The target was a lipase domain-containing protein from the nematode order Rhabditida, possibly just one domain of the full protein. The site lay along an exposed strand, with a largely hydrophobic patch near the C-terminus beside it.

Target sequence: MIIAVRQYTGTRVDVIAYGMGSPLARKAILGGDCVDTREILGPPLTELIDTYLSVAGANYGMISCFIPIPVGACNRRTGLHCRSTFLQDINGQTRYEGTFVFSIFSDSDEKIGYRGCGTLLSPIRGETGFVKKEFLSHDLTIHKTYEMQRNFIQKQRPF

Starting 64-residue minibinder: MIAIYDKKTKTFWVFRFPEDEFEEELKRRLGGVSKANIKYRRVRGTVDDALKAAQKLAEEEKEQ

The predicted pose of the binder on its target:
């Protein structure tokens, strides 16, 4: 589960992004140039997004990518190393992901991690609010919070 | 910021708010949730300060 988009009948949408799908969705909303191809993606899509919700998102990196020689999905250019050009690009601005921005994450997520490179890896800078769960794995964070996800989308609150 | 611990769901929340709207933001974000199940504290500082405050509220609850 990388990206899920819930679509309203109308001109605006909500976004729920899971795991590594959250940095990708944020880049799509931010627009600008592709980091690796320099292709222009277009202007920001911010005004089209009502509520953005990240669940177990790798917004500031993945703990498994904090190795001396990061390659593949962890590379320093387009990957999820905390100092990658890609992450520096999407984290160079704040509060562009929608009218309301939320995250749900766990302090025990084994895939994404909790802290790295001097920061919390999942909550998004400038977001409207976040929820931290204890003891949930990456997958359980996603699967045990469906009602909370729905409430964030529908009510802009976790319950 | 408002740091919240919900003892029923064992969940830590943090919400941002305009400084002069604390009580209204608290009501808005807690909507329908029983206040008997929550502890909360206003936090002026970083996200880490807010999480530490929520963790401390959780620890105080466990000491009951």

All effects on binding described here came from predicted structures, and none was measured at the bench.

The binder's second strand paired with the target's, through backbone hydrogen bonds from Phe12, Val14 and Arg16 to target Lys132, Phe130 and Thr128, respectively. Binder Trp13 and Phe15 faced the patch formed by target Phe102, Val131, Phe152, Pro158 and Phe159, while the second helix covered Phe130. Throughout, residues numbered 95 and above are the target's, and lower numbers are the binder's. Each mutant was built on and compared with the template, the best design up to that point.

The first mutant had aspartate in place of Arg16 and was predicted to be damaging. From the loop after the second strand, arginine had hydrogen-bonded to the backbones of target Glu127 and Thr128. The mutant had no reliable pose to inspect, but a short, negative side chain may have been a poor neighbor for Glu127.

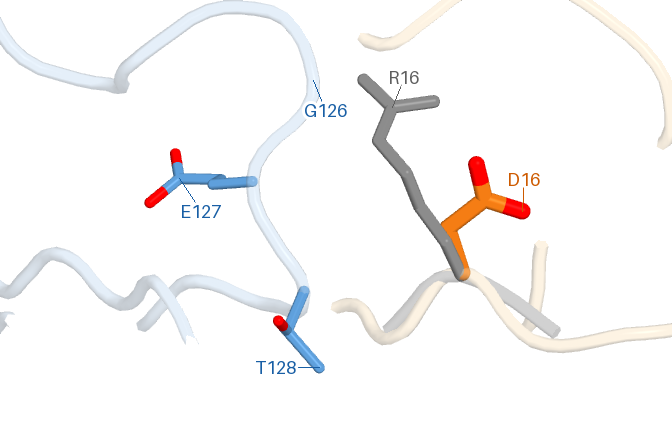
Aspartate in place of binder Arg16 near target Gly126, Glu127 and Thr128, with the old side chain gray, the new one orange and target residues blue. Throughout, dashed lines are the polar contacts of just the one model drawn; the description keeps to bonds found in a majority of the models.

Valine in place of Phe12, with phenylalanine in place of Val14, made the binder less likely to bind, by the model. Besides pairing with the target strand, Phe12 had rested on Lys132 and Glu134, and Val14 on Phe130. The complex became too uncertain to show whether shrinking one side chain or enlarging the other mattered more.

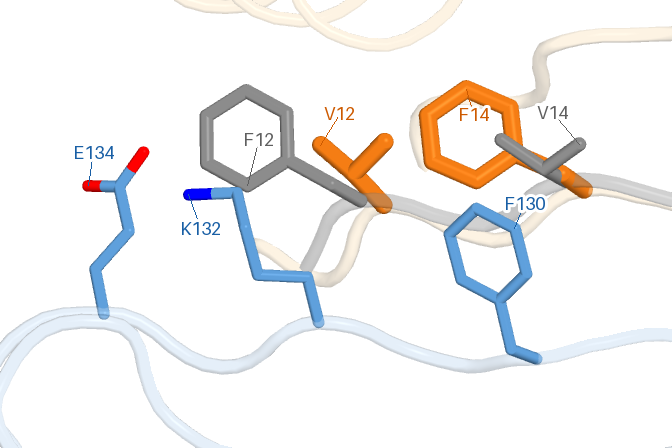
Valine in place of binder Phe12 and phenylalanine in place of Val14, with target Phe130, Lys132 and Glu134.

Asparagine in place of Asp6, on the first strand, was predicted to be advantageous. Aspartate had only grazed target Phe159, whereas asparagine packed against it, perhaps because a neutral amide is easier to bury beside an aromatic ring. Binder Phe15 meanwhile slipped away from Gly129 and Pro158. This mutant became the template.

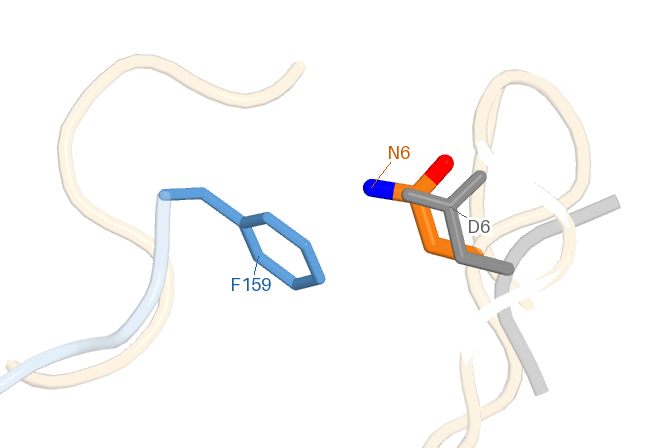
Asparagine in place of binder Asp6, beside target Phe159.

Leucine in place of Val14 and methionine in place of Val33 were together predicted to be severely damaging. The valines had sat against target Phe130 and, from a loop, Phe159. Longer side chains may have crowded those rings, although no dependable pose emerged to confirm it.

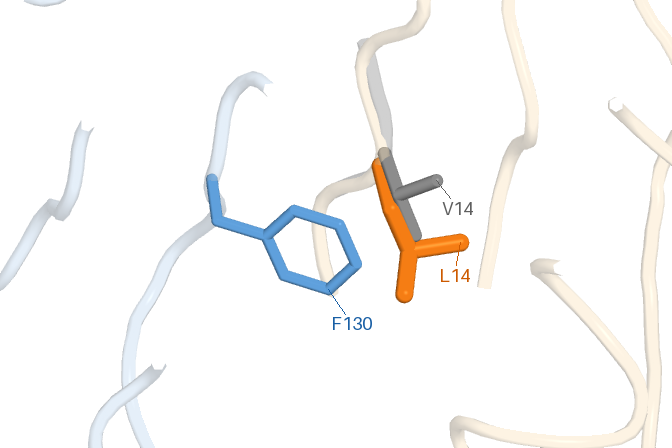
Leucine in place of binder Val14, beside target Phe130.

With tryptophan in place of Val14 and methionine in place of Arg29, the model judged binding far less likely and could not place the binder confidently. Methionine's side chain could not supply the hydrogen bond that Arg29, in the first helix, had made to the backbone of target Gln156. Every enlargement of Val14 had also fared badly, suggesting tight space at Phe130, though each came with another mutation.

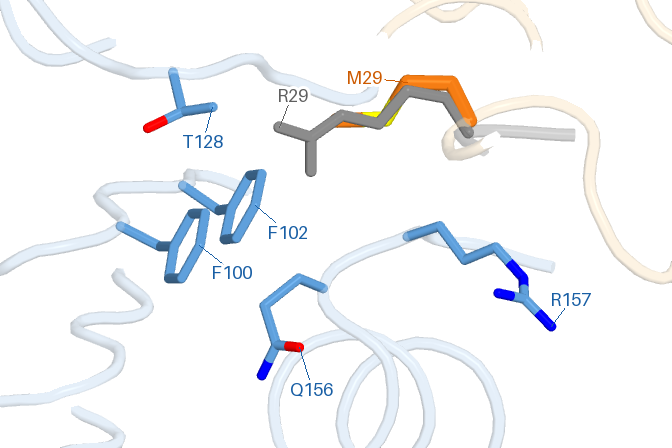
Methionine in place of binder Arg29, with target Phe100, Phe102, Gln156 and Arg157.

Tyrosine in place of Val47 was predicted to be highly damaging. Valine had packed on target Phe130 from the second helix. The mutant's pose was unreliable, but this mutation came alone, and a reasonable inference was that a large ring did not fit between helix and target.

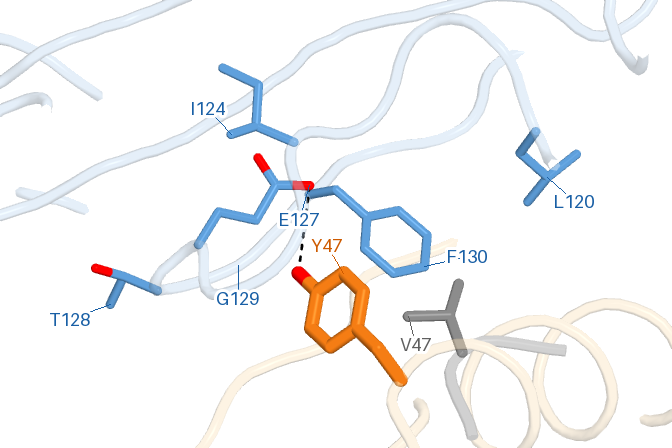
Tyrosine in place of binder Val47, with target Leu120, Ile124 and Phe130.

Glutamate in place of Asp48, in the same helix, was predicted to be tolerated, with little change either way. It preserved the salt bridge to target Arg115, and its longer chain also reached Leu120. That extra contact brought no clear gain, so the template kept aspartate.

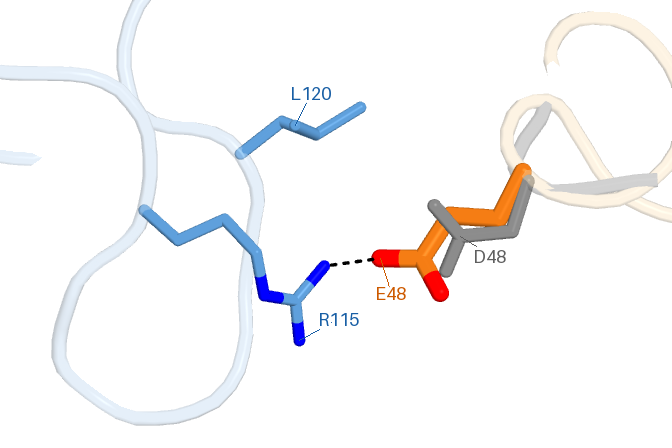
Glutamate in place of binder Asp48, with target Arg115 and Leu120.

A mutant with glutamine in place of Arg16 and isoleucine in place of Arg28 was much less likely to bind, by the model. Glutamine kept the hydrogen bonds to target Glu127 and Thr128, and position 28 still only brushed Arg157. Elsewhere, binder Arg29 gained contact with Phe100, and Leu30 and Ile38 with Phe159, while Thr11 and Phe12 lost their hydrogen bonds to Lys133 and Lys132, and Phe12 left Glu134. The contacts at the mutated positions did not explain the drop.

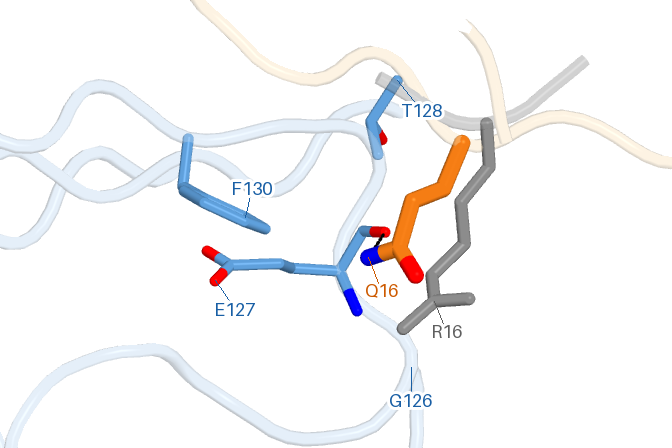
Glutamine in place of binder Arg16, with target Gly126, Glu127, Thr128 and Phe130.

Tyrosine in place of Phe15, paired with isoleucine in place of Leu30, was predicted to be tolerated, about level with the template, and was not kept. Tyrosine packed on target Thr128, which phenylalanine had only skimmed, and position 30 stayed at the fringe near Arg157. Binder Thr11 and Phe12 lost the same contacts as in the previous mutant, so that loosening alone probably had not caused its decline.

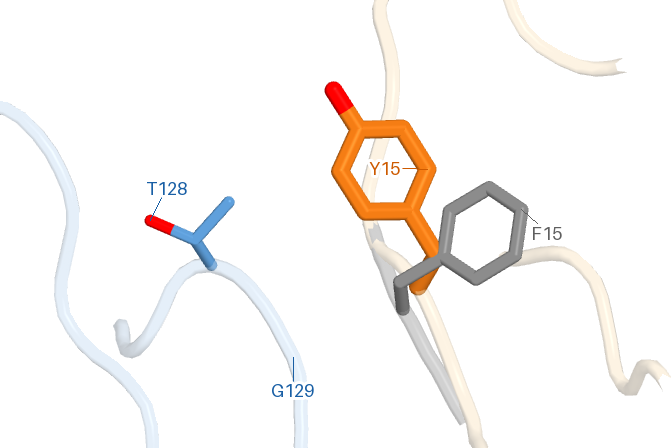
Tyrosine in place of binder Phe15, with target Thr128 and Gly129.

Lysine in place of Arg16 and phenylalanine in place of Leu51 proved very damaging in the prediction. Leu51, in the second helix, had lain against target Phe130 and Lys132. Retaining a positive charge at 16 was not enough for this pair, and without a trustworthy pose the two effects could not be separated.

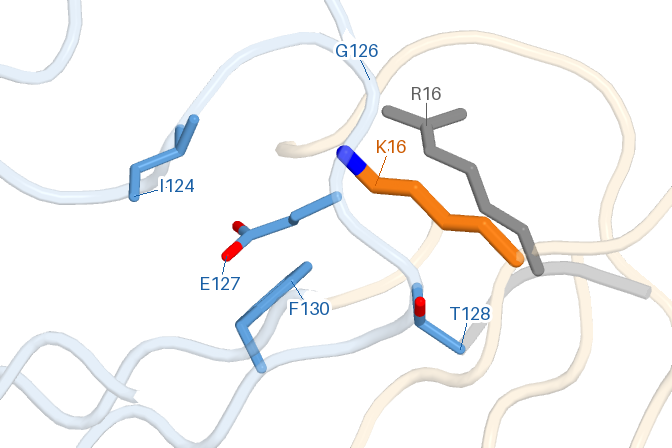
Lysine in place of binder Arg16, with target Gly126, Glu127 and Thr128.

Leucine in place of Trp13, combined with glutamate in place of Asp48, made the binder far more likely to bind, by the model. In the template, tryptophan had spread across the hydrophobic patch, as far as target Phe102, Gly129 and Phe152. Leucine kept to Val131, Pro158 and Phe159, and binder Phe15 moved onto Phe102, Gly129 and Phe152. Glu48 again met Arg115 and Leu120. Because glutamate alone had changed little, leucine was the likely source of the gain, apparently by leaving room for its neighbor's ring. Both mutations entered the template.

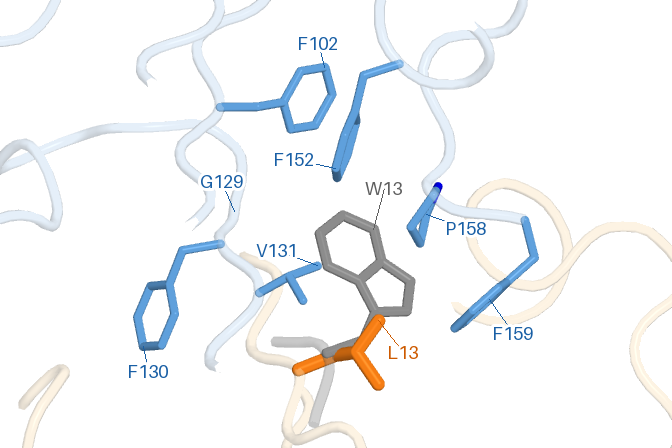
Leucine in place of binder Trp13, with target Phe102, Val131, Phe152, Pro158 and Phe159.

Asparagine in place of Leu13 and tryptophan in place of Phe15 were predicted to be strongly damaging. The polar asparagine made only glancing contact with target Val131, Pro158 and Phe159, while tryptophan kept phenylalanine's partners and added Arg157. Binder Thr11 also lost its hydrogen bond to Lys133. Poorer coverage of the patch was plausible, though the larger ring could also have contributed.

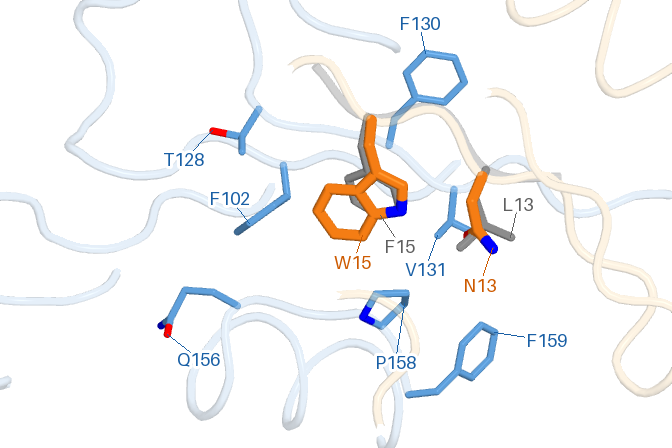
Asparagine in place of binder Leu13 and tryptophan in place of Phe15, with target Phe102, Val131, Pro158 and Phe159.

The model rated a mutant with glutamine in place of Arg16 and tyrosine in place of Leu51 as far less likely to bind. Glutamine stayed paired with target Thr128, trading contact with Gly126 for a hydrogen bond to the Glu127 backbone. Tyrosine hydrogen-bonded to Tyr114 and still touched Lys132 but left Phe130, and binder Phe15 lost Phe152. The new polar contacts may not have repaid the lost hydrophobic packing.

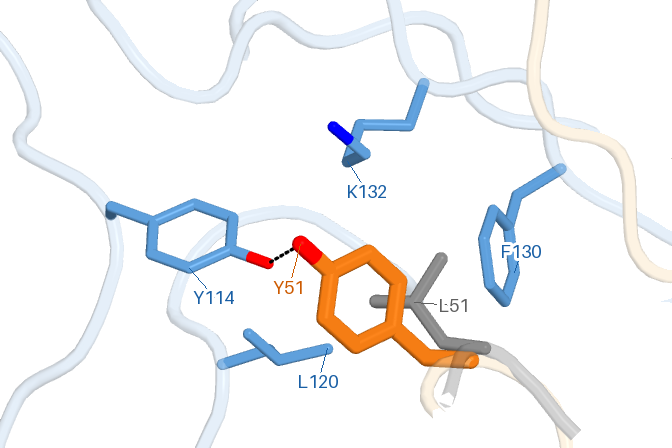
Tyrosine in place of binder Leu51, with target Tyr114, Leu120, Phe130 and Lys132.

Tryptophan in place of Phe15, this time with methionine in place of Leu51, was predicted to be very damaging. Both kept the earlier contacts, tryptophan adding target Thr128 and methionine taking over Leu120 from binder Glu48. The contacts offered no clear explanation, although both mutants carrying Trp15 had done poorly, consistent with an oversized ring.

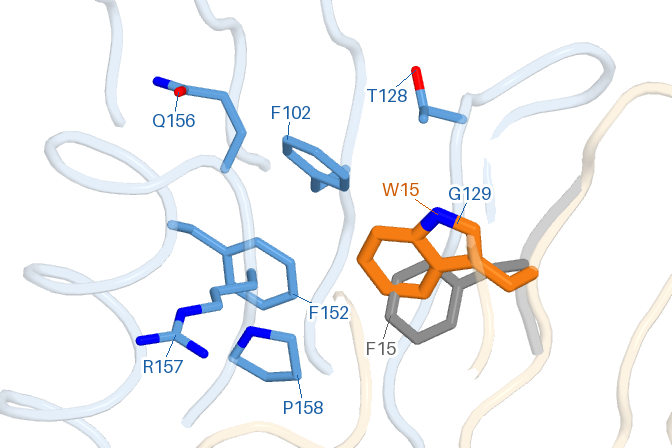
Tryptophan in place of binder Phe15, with target Phe102, Thr128, Gly129, Phe152 and Pro158.

Phenylalanine in place of Arg29 left the binder less likely to bind, by the model. The ring packed on target Arg157, Pro158 and Phe159, but the hydrogen bond to the Gln156 backbone disappeared. As with methionine here, a hydrophobic side chain seemed a poor substitute for a hydrogen-bond donor.

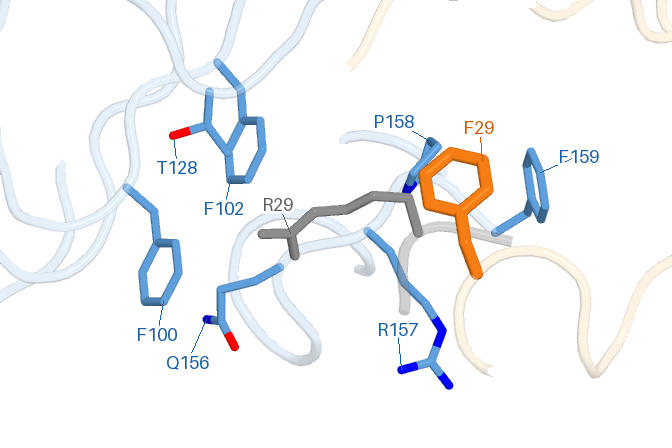
Phenylalanine in place of binder Arg29, with target Gln156, Arg157, Pro158 and Phe159.

Tyrosine in place of Phe12, together with alanine in place of Val47, was predicted to be advantageous. Tyrosine preserved the pairing with target Lys132 and the packing on Lys132 and Glu134, and added a hydrogen bond to Glu134, as its hydroxyl would allow. Alanine drew back from Phe130, possibly easing a tight spot. Binder Arg16 packed on Thr128, though it also approached the like-charged Arg95. Neither mutation was isolated, and both were carried forward.

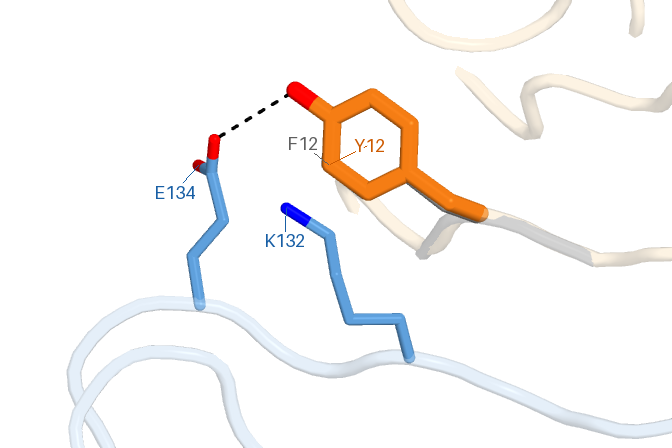
Tyrosine in place of binder Phe12, with target Lys132 and Glu134.

That mutant was the best overall, carrying Asn6, Tyr12, Leu13, Ala47 and Glu48. Its interface was confidently modelled, and it was predicted to be far more likely to bind than the starting design.

Final sequence: MIAIYNKKTKTYLVFRFPEDEFEEELKRRLGGVSKANIKYRRVRGTAEDALKAAQKLAEEEKEQ

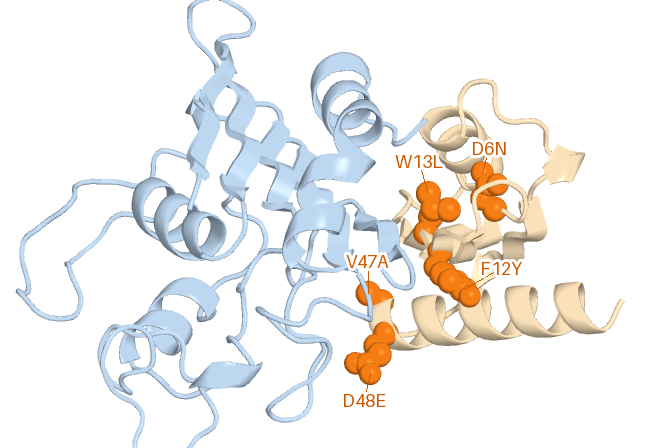
The final complex, with the target pale blue, the binder pale orange and side chains that differ from the start as orange spheres.

Taken together, the predictions favored a binder strand paired through positions 12, 14 and 16 with target Lys132, Phe130 and Thr128. The hydrophobic patch was best shared between leucine at 13 and phenylalanine at 15, with neutral asparagine at 6 against Phe159. Around target Phe130, the preferred side chains were modest and aliphatic: valine at 14, alanine or valine at 47 and leucine at 51. At the edges, the model favored tyrosine at 12 facing Glu134, arginine at 16, arginine at 29 reaching the Gln156 backbone, and an acidic residue at 48 facing Arg115.

The clearest things to avoid, from single mutations, were aspartate at 16, a bulky ring at 47 and phenylalanine at 29. Paired mutations also argued, less firmly, against tryptophan or a polar residue at 13, tryptophan at 15, anything larger than valine at 14, and other replacements for Arg16 or Leu51.